Q: What chemical problem does the Cysteine-rich CPCC domain-containing protein from Bacillales pose for an antibody Fv?

A: The site mixes aromatic rings, acidic side chains and a glycine-rich loop. A binder has to cover greasy surface while satisfying the charges and backbone groups beside it. All structures and binding changes here are computed, and none is confirmed by measurement.

Q: These are the sequences, numbered sequentially along each chain.

Target: MKREKCPCCGFPTIEERGIFDICELCYWEDDGQDDPNANEVWGGPNGNYSLTEARKNFKEHLIMYRDRRNIEK

Starting design, the first reference: VH: QVQLVQSGAEVKKPGASVKVSCKASGYTFSTYYINWVRQAPGQGLEWIGVIQPYIDKTWLDQKFKDRVTITVDKSTSTAYMELSSLRSEDTAVYYCARRDRNNTALYYWGQGTLVTVSS VL: EIVLTQSPATLSLSPGERATLSCRASESVERFFRIKLNWFQQKPGQPPKLLIHAASTLASGVPSRFSGSGSGTDFTLTISSLEPEDFAVYFCQQDIGVSKTFGGGTKVEIK

VH Ile55 rests on target Trp42, and VL Phe32 on target Ile22, Glu24 and Tyr27. What happens to predicted binding with Ile55 to Glu and Phe32 to Asp?

A: It is predicted to get much weaker. Glu55 keeps Trp42 and hydrogen-bonds to target Asn37, but Asp32 holds only Tyr27, and VH Gln52 loses its bond to Trp42. Trading greasy side chains for acids probably suits this acidic target poorly.

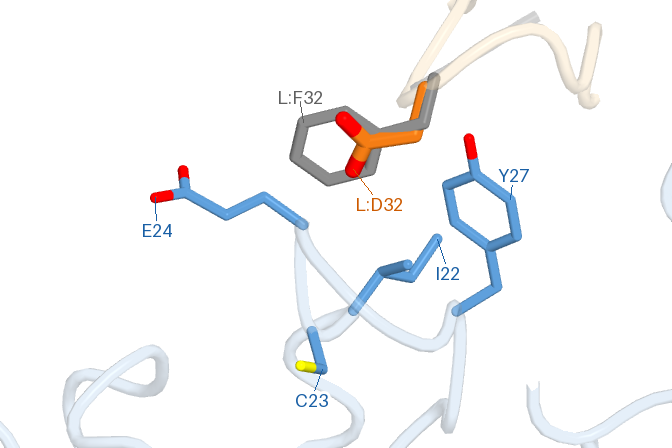
VL Phe32 to Asp near target Ile22, Glu24 and Tyr27, with the old side chain gray, the new one orange and the target blue. Here and below, any dashes link polar atoms that lie close in one sampled model; a bond that most other predictions lack is treated as absent in the text.

Q: VH Tyr32 grazes target Trp42, Gly43 and Asn48, while VH Thr104 lies against target Pro45. Which way does predicted affinity move with Tyr32 to Ser and Thr104 to Leu?

A: It stays about level, and the reference stands. Ser32 remains marginal and Leu104 makes no lasting contact, so neither original side chain seems essential.

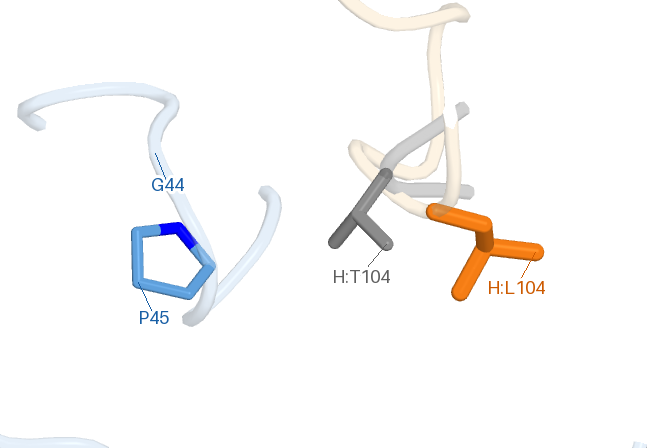
VH Thr104 to Leu beside target Gly44 and Pro45.

Q: VH Tyr33 covers target Phe20, Trp42, Gly44 and Pro45 and hydrogen-bonds to Asp31. VL Lys36 pairs with target Glu29, and VL Ala54 touches target Lys73. Is weaker binding predicted for Tyr33 to Gly, Lys36 to Asn and Ala54 to Pro?

A: Yes, far weaker binding is predicted, and no reliable pose emerges. Removing a central ring and a salt bridge is a plausible cause, though the mutations cannot be judged separately.

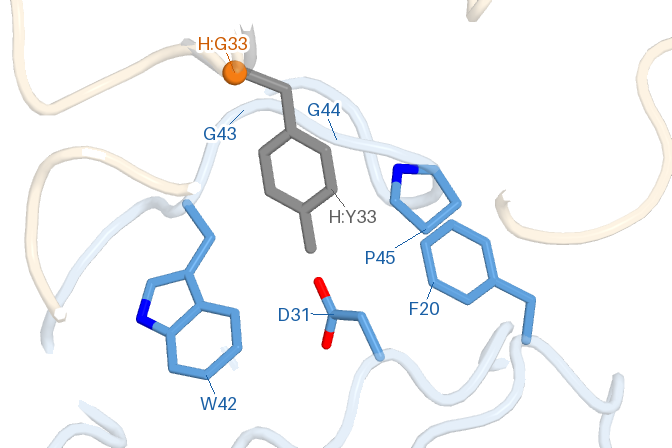
VH Tyr33 to Gly, overlaid on the reference pose, with target Phe20, Asp31, Trp42 and Pro45.

Q: VH Gln52 and Ile55 both touch target Trp42, and Gln52 bonds to its backbone. VL Arg34 hydrogen-bonds to target Tyr65 and the Tyr27 backbone. Does Gln52 to Asn, Ile55 to Asp and Arg34 to Tyr retain, exceed or fall short of the reference's predicted binding?

A: It falls short. Tyr34 keeps both bonds and adds packing on target Ile22, Tyr27 and Tyr65. However, Asn52 loses the backbone bond and Asp55 hardly reaches Trp42, so the cost may lie in VH.

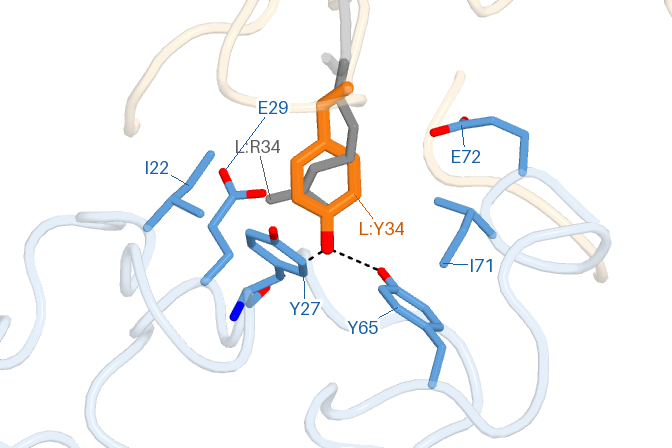
VL Arg34 to Tyr among target Ile22, Tyr27 and Tyr65.

Q: VH Thr31 bonds backbone to backbone with target Gly43. VH Trp59 bonds to the target Gly18 backbone and lies against Phe20 and Asp31. Predict how Thr31 to Leu and Trp59 to Leu shift affinity.

A: Predicted affinity drops sharply, and the complex cannot be placed with confidence. Leucine lacks both tryptophan's broad face and its hydrogen-bond donor, which may matter, although Leu31 could also contribute.

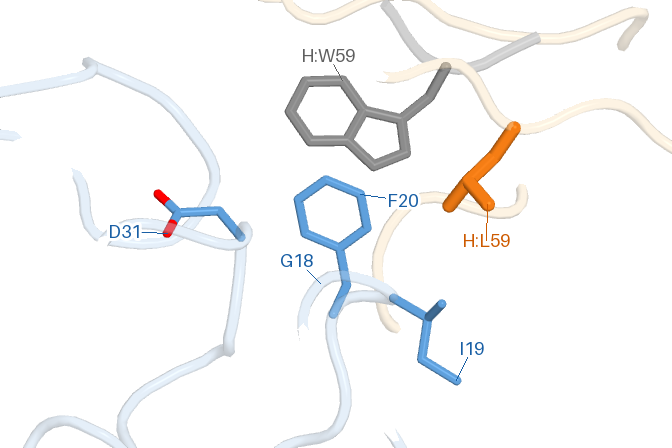
VH Trp59 to Leu near target Gly18, Phe20 and Asp31.

Q: What happens if we change the peripheral VH Tyr32 to Arg, and VL Arg34, the partner of target Tyr27 and Tyr65, to Asp?

A: Predicted binding gets much weaker, with no trustworthy pose. Aspartate may be too short for those bonds and unwelcome near target Glu29, but Arg32 is also a suspect.

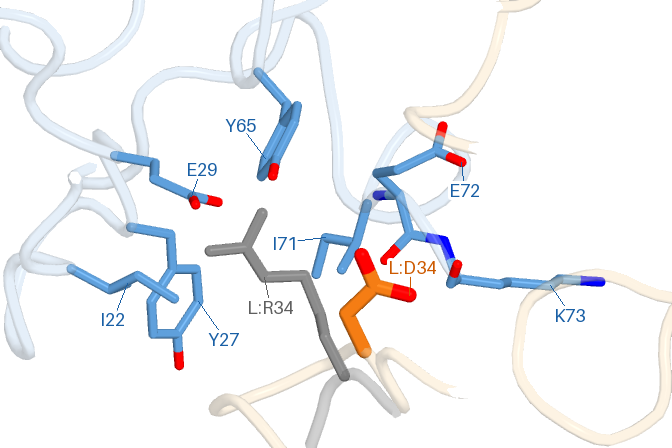
VL Arg34 to Asp, overlaid on the reference pose, with target Tyr27, Glu29 and Tyr65.

Q: VH Ser30 brushes target Val41 and Trp42, VH Lys57 brushes target Gly18, Asp31 and Gly32, and VL Asp95 brushes target Glu29. Where does affinity go with Ser30 to Phe, Lys57 to Ile and Asp95 to His?

A: Downward, in the prediction. Phe30 and Ile57 only skim the target, and His95 has no stable contact. Such faint contacts do not explain the loss.

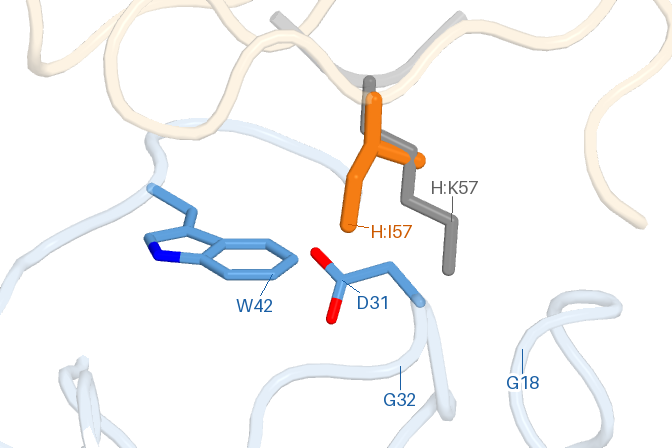
VH Lys57 to Ile near target Gly18, Asp31 and Trp42.

Q: VH Gln52 holds target Trp42, while VH Tyr32 and Asn102 lightly touch target Asn48. Is weaker binding expected from Tyr32 to Arg, Gln52 to Leu and Asn102 to Tyr?

A: Yes, much weaker binding is expected, without a dependable pose. Both variants carrying Arg32 fare this way, though neither isolates it.

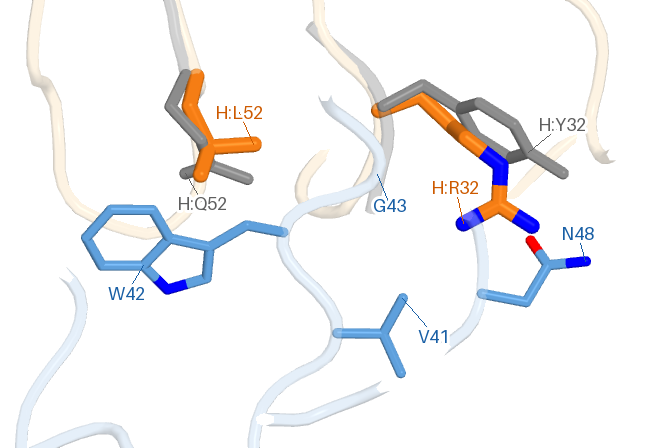
VH Tyr32 to Arg and Gln52 to Leu, overlaid on the reference pose, with target Trp42, Gly43 and Asn48.

Q: VH Thr31 bonds to target Gly43, and VL Arg34 to target Tyr27 and Tyr65. How does Thr31 to Arg with Arg34 to Tyr compare with the reference?

A: It exceeds it in predicted binding and becomes the reference. Arg31 keeps the backbone bond, while Tyr34 keeps both hydrogen bonds and adds packing on target Ile22 and Tyr27. A ring that can also bond plausibly suits this patch, though Arg31's charge may help too.

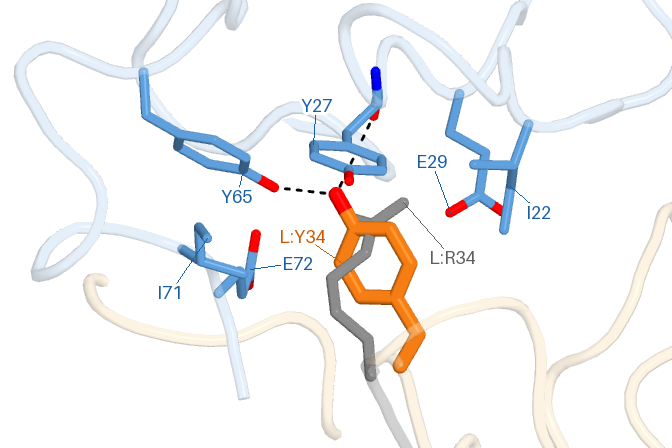
VL Arg34 to Tyr with target Ile22, Tyr27 and Tyr65.

Q: VL Phe33 sits against target Tyr27 and Ile71. Predict the shift with Phe33 to Pro.

A: Predicted affinity rises, and this variant is the new reference. Pro33 keeps both contacts and VL Tyr34 gains packing on target Tyr65, although VL Phe32 lets go of target Ile22 and Glu24. Proline may stiffen the loop in a useful shape.

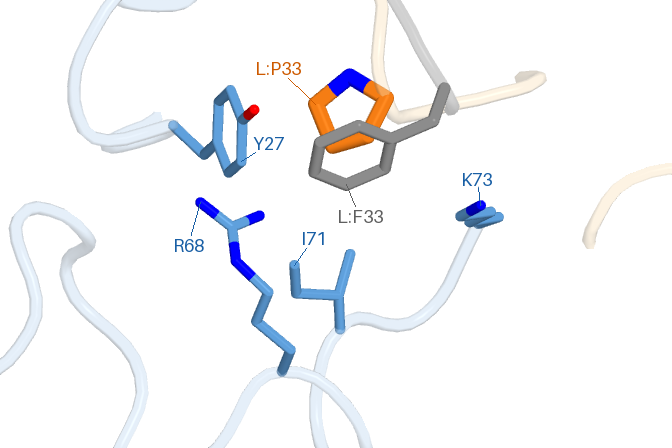
VL Phe33 to Pro beside target Tyr27 and Ile71.

Q: VH Trp59 engages target Gly18, Phe20 and Asp31. VH Thr104 touches target Pro45 and now has a backbone bond with Glu72. What happens with Trp59 to Phe and Thr104 to Asn?

A: Predicted binding is roughly unchanged, so neither is kept. Phe59 retains only Phe20 and Asn104 only Pro45, while VH Arg99 trades backbone bonds for a salt bridge to target Glu72. An aromatic ring may be enough at position 59.

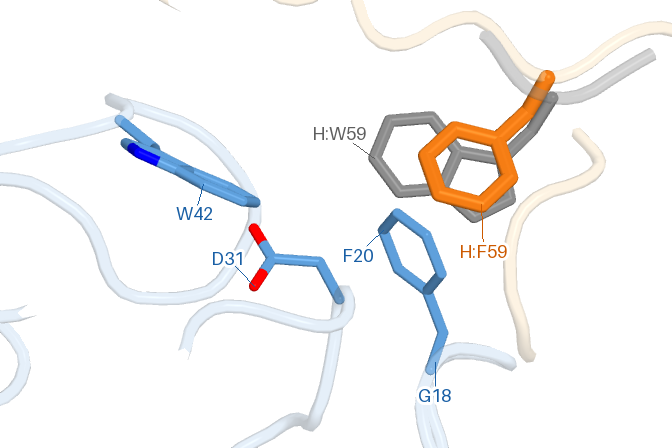
VH Trp59 to Phe near target Gly18, Phe20 and Asp31.

Q: VL Arg31 leans on target Ile22. Which way does affinity move with Arg31 to Lys?

A: It is predicted to stay put, and the arginine remains. Lysine makes the same contact, probably because either long side chain offers enough hydrocarbon.

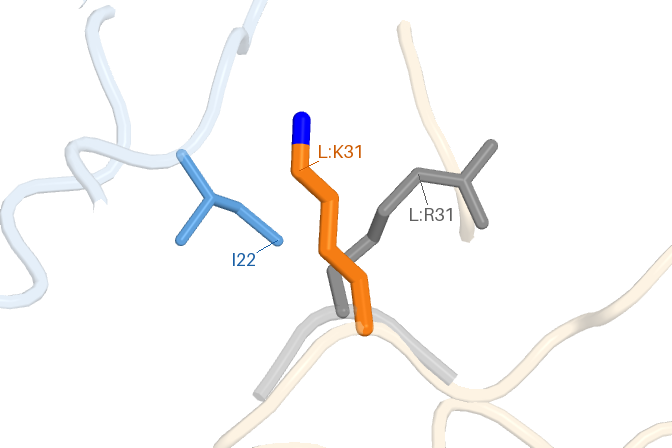
VL Arg31 to Lys beside target Ile22.

Q: VH Arg31 and VL Ile35 bond through their backbones to target Gly43 and Lys73, respectively. Is weaker binding predicted for Arg31 to Gln and Ile35 to Tyr?

A: Yes, far weaker binding is predicted. Gln31 keeps its bond and adds target Val41, but Tyr35 loses contact, and VL Tyr34 loses target Ile22 and its bond to Tyr27. The bulky ring may distort the loop, and the lost positive charge could also count.

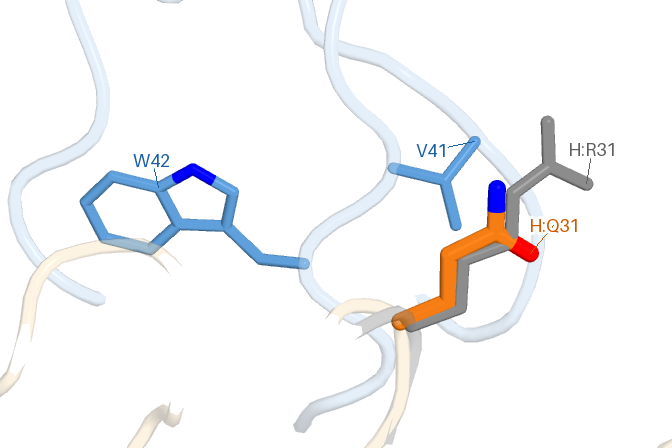
VH Arg31 to Gln near target Val41 and Trp42.

Q: VL Tyr34 lies against target Ile22, Tyr27, Tyr65 and Glu72, hydrogen-bonding to both tyrosines. Does Tyr34 to His retain, exceed or fall short of the reference?

A: It falls far short in the prediction. His34 keeps the Tyr65 bond and touches target Lys73, but gives up the rest. The smaller ring apparently cannot span the patch, and this lone mutation shows how much the position matters.

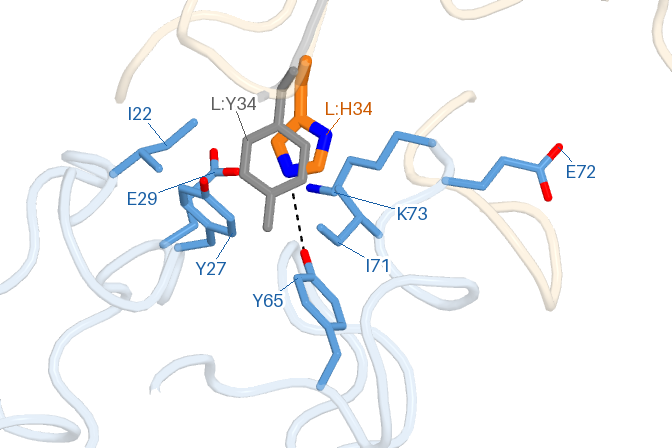
VL Tyr34 to His among target Ile22, Tyr27, Tyr65 and Lys73.

Q: VH Arg31 bonds to target Gly43, VH Tyr33 bridges target Phe20, Asp31 and the Trp42 loop, and VL Phe32 touches target Tyr27. Predict the effect of Arg31 to Gln, Tyr33 to Glu and Phe32 to Thr.

A: Affinity is expected to drop steeply, and the pose shifts. Glu33 keeps only Phe20 and Gly44, while Gln31 and Thr32 scarcely make contact. An acid near target Asp31, replacing a ring, is one probable cause.

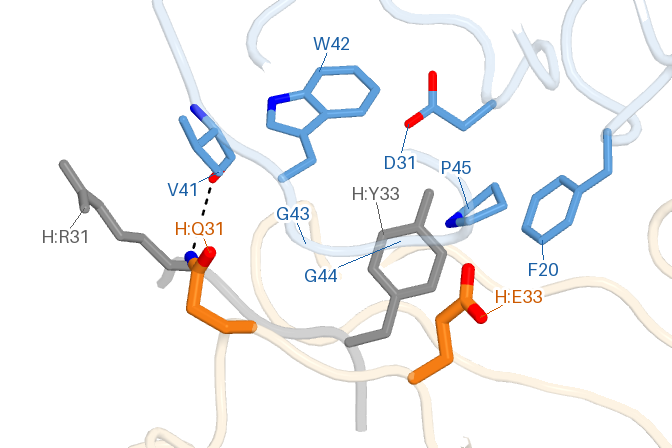
VH Tyr33 to Glu and Arg31 to Gln with target Phe20, Asp31, Trp42 and Gly43.

Q: VH Ser30 skims target Val41 and Trp42, VH Gln52 packs and bonds at Trp42, and VL Ile35 has its backbone bond to target Lys73. What happens with Ser30 to Thr, Gln52 to Asn and Ile35 to Thr?

A: Predicted binding improves, making this the reference. Thr30 and Thr35 touch only lightly, Asn52 still packs on Trp42, and the backbone bonds from VH 31, VH 52 and VL 35 disappear. VH Tyr54 gains Trp42 packing and a hydrogen bond to target Glu40, which may outweigh those losses. Since Asn52 and Tyr34 both appear here, Asp55 looks the likelier liability in the earlier variant containing them.

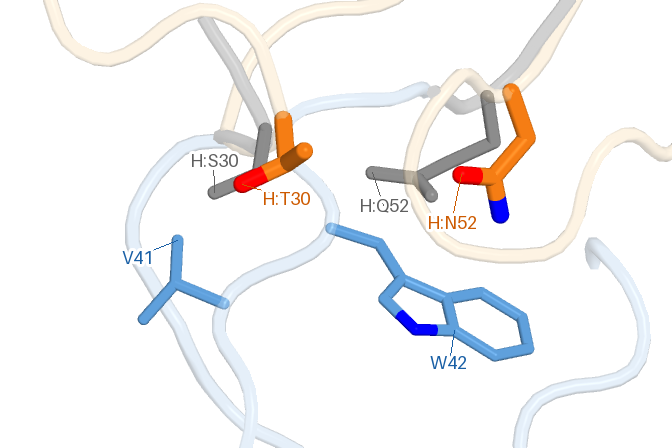
VH Gln52 to Asn and Ser30 to Thr beside target Val41 and Trp42.

Q: Which design is best overall?

A: That last reference, predicted to bind far better than the start, with a confidently modelled interface. It carries Thr30, Arg31 and Asn52 in VH, and Pro33, Tyr34 and Thr35 in VL.

Final design: VH: QVQLVQSGAEVKKPGASVKVSCKASGYTFTRYYINWVRQAPGQGLEWIGVINPYIDKTWLDQKFKDRVTITVDKSTSTAYMELSSLRSEDTAVYYCARRDRNNTALYYWGQGTLVTVSS VL: EIVLTQSPATLSLSPGERATLSCRASESVERFPYTKLNWFQQKPGQPPKLLIHAASTLASGVPSRFSGSGSGTDFTLTISSLEPEDFAVYFCQQDIGVSKTFGGGTKVEIK

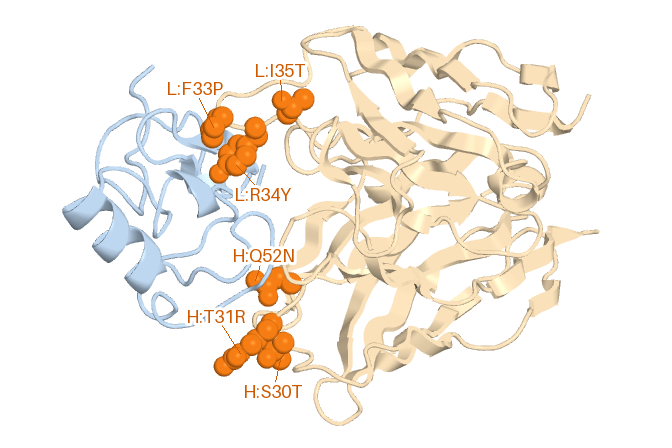
The final complex, with the target pale blue, the binder pale orange and side chains that differ from the start as orange spheres.

Q: What does this target want from a binder?

A: The predictions favor two largely aromatic patches. In VH, Tyr33, Tyr54 and Ile55 surround target Trp42, an aromatic residue at 59 covers target Phe20, and Arg99 bonds to the glycine-rich loop. In VL, tyrosine at 34 packs and bonds at target Tyr27 and Tyr65, proline is preferred at 33, and Lys36 pairs with target Glu29. VH 104 tolerates change, and VL 31 accepts arginine or lysine.

The clearest thing to avoid is histidine at VL 34. On evidence from combined mutations, the predictions also disfavor acids at VH 33 and 55 or VL 32 and 34, loss of the ring at VH 33 or 59, arginine at VH 32, glutamine at VH 31 and a bulky ring at VL 35.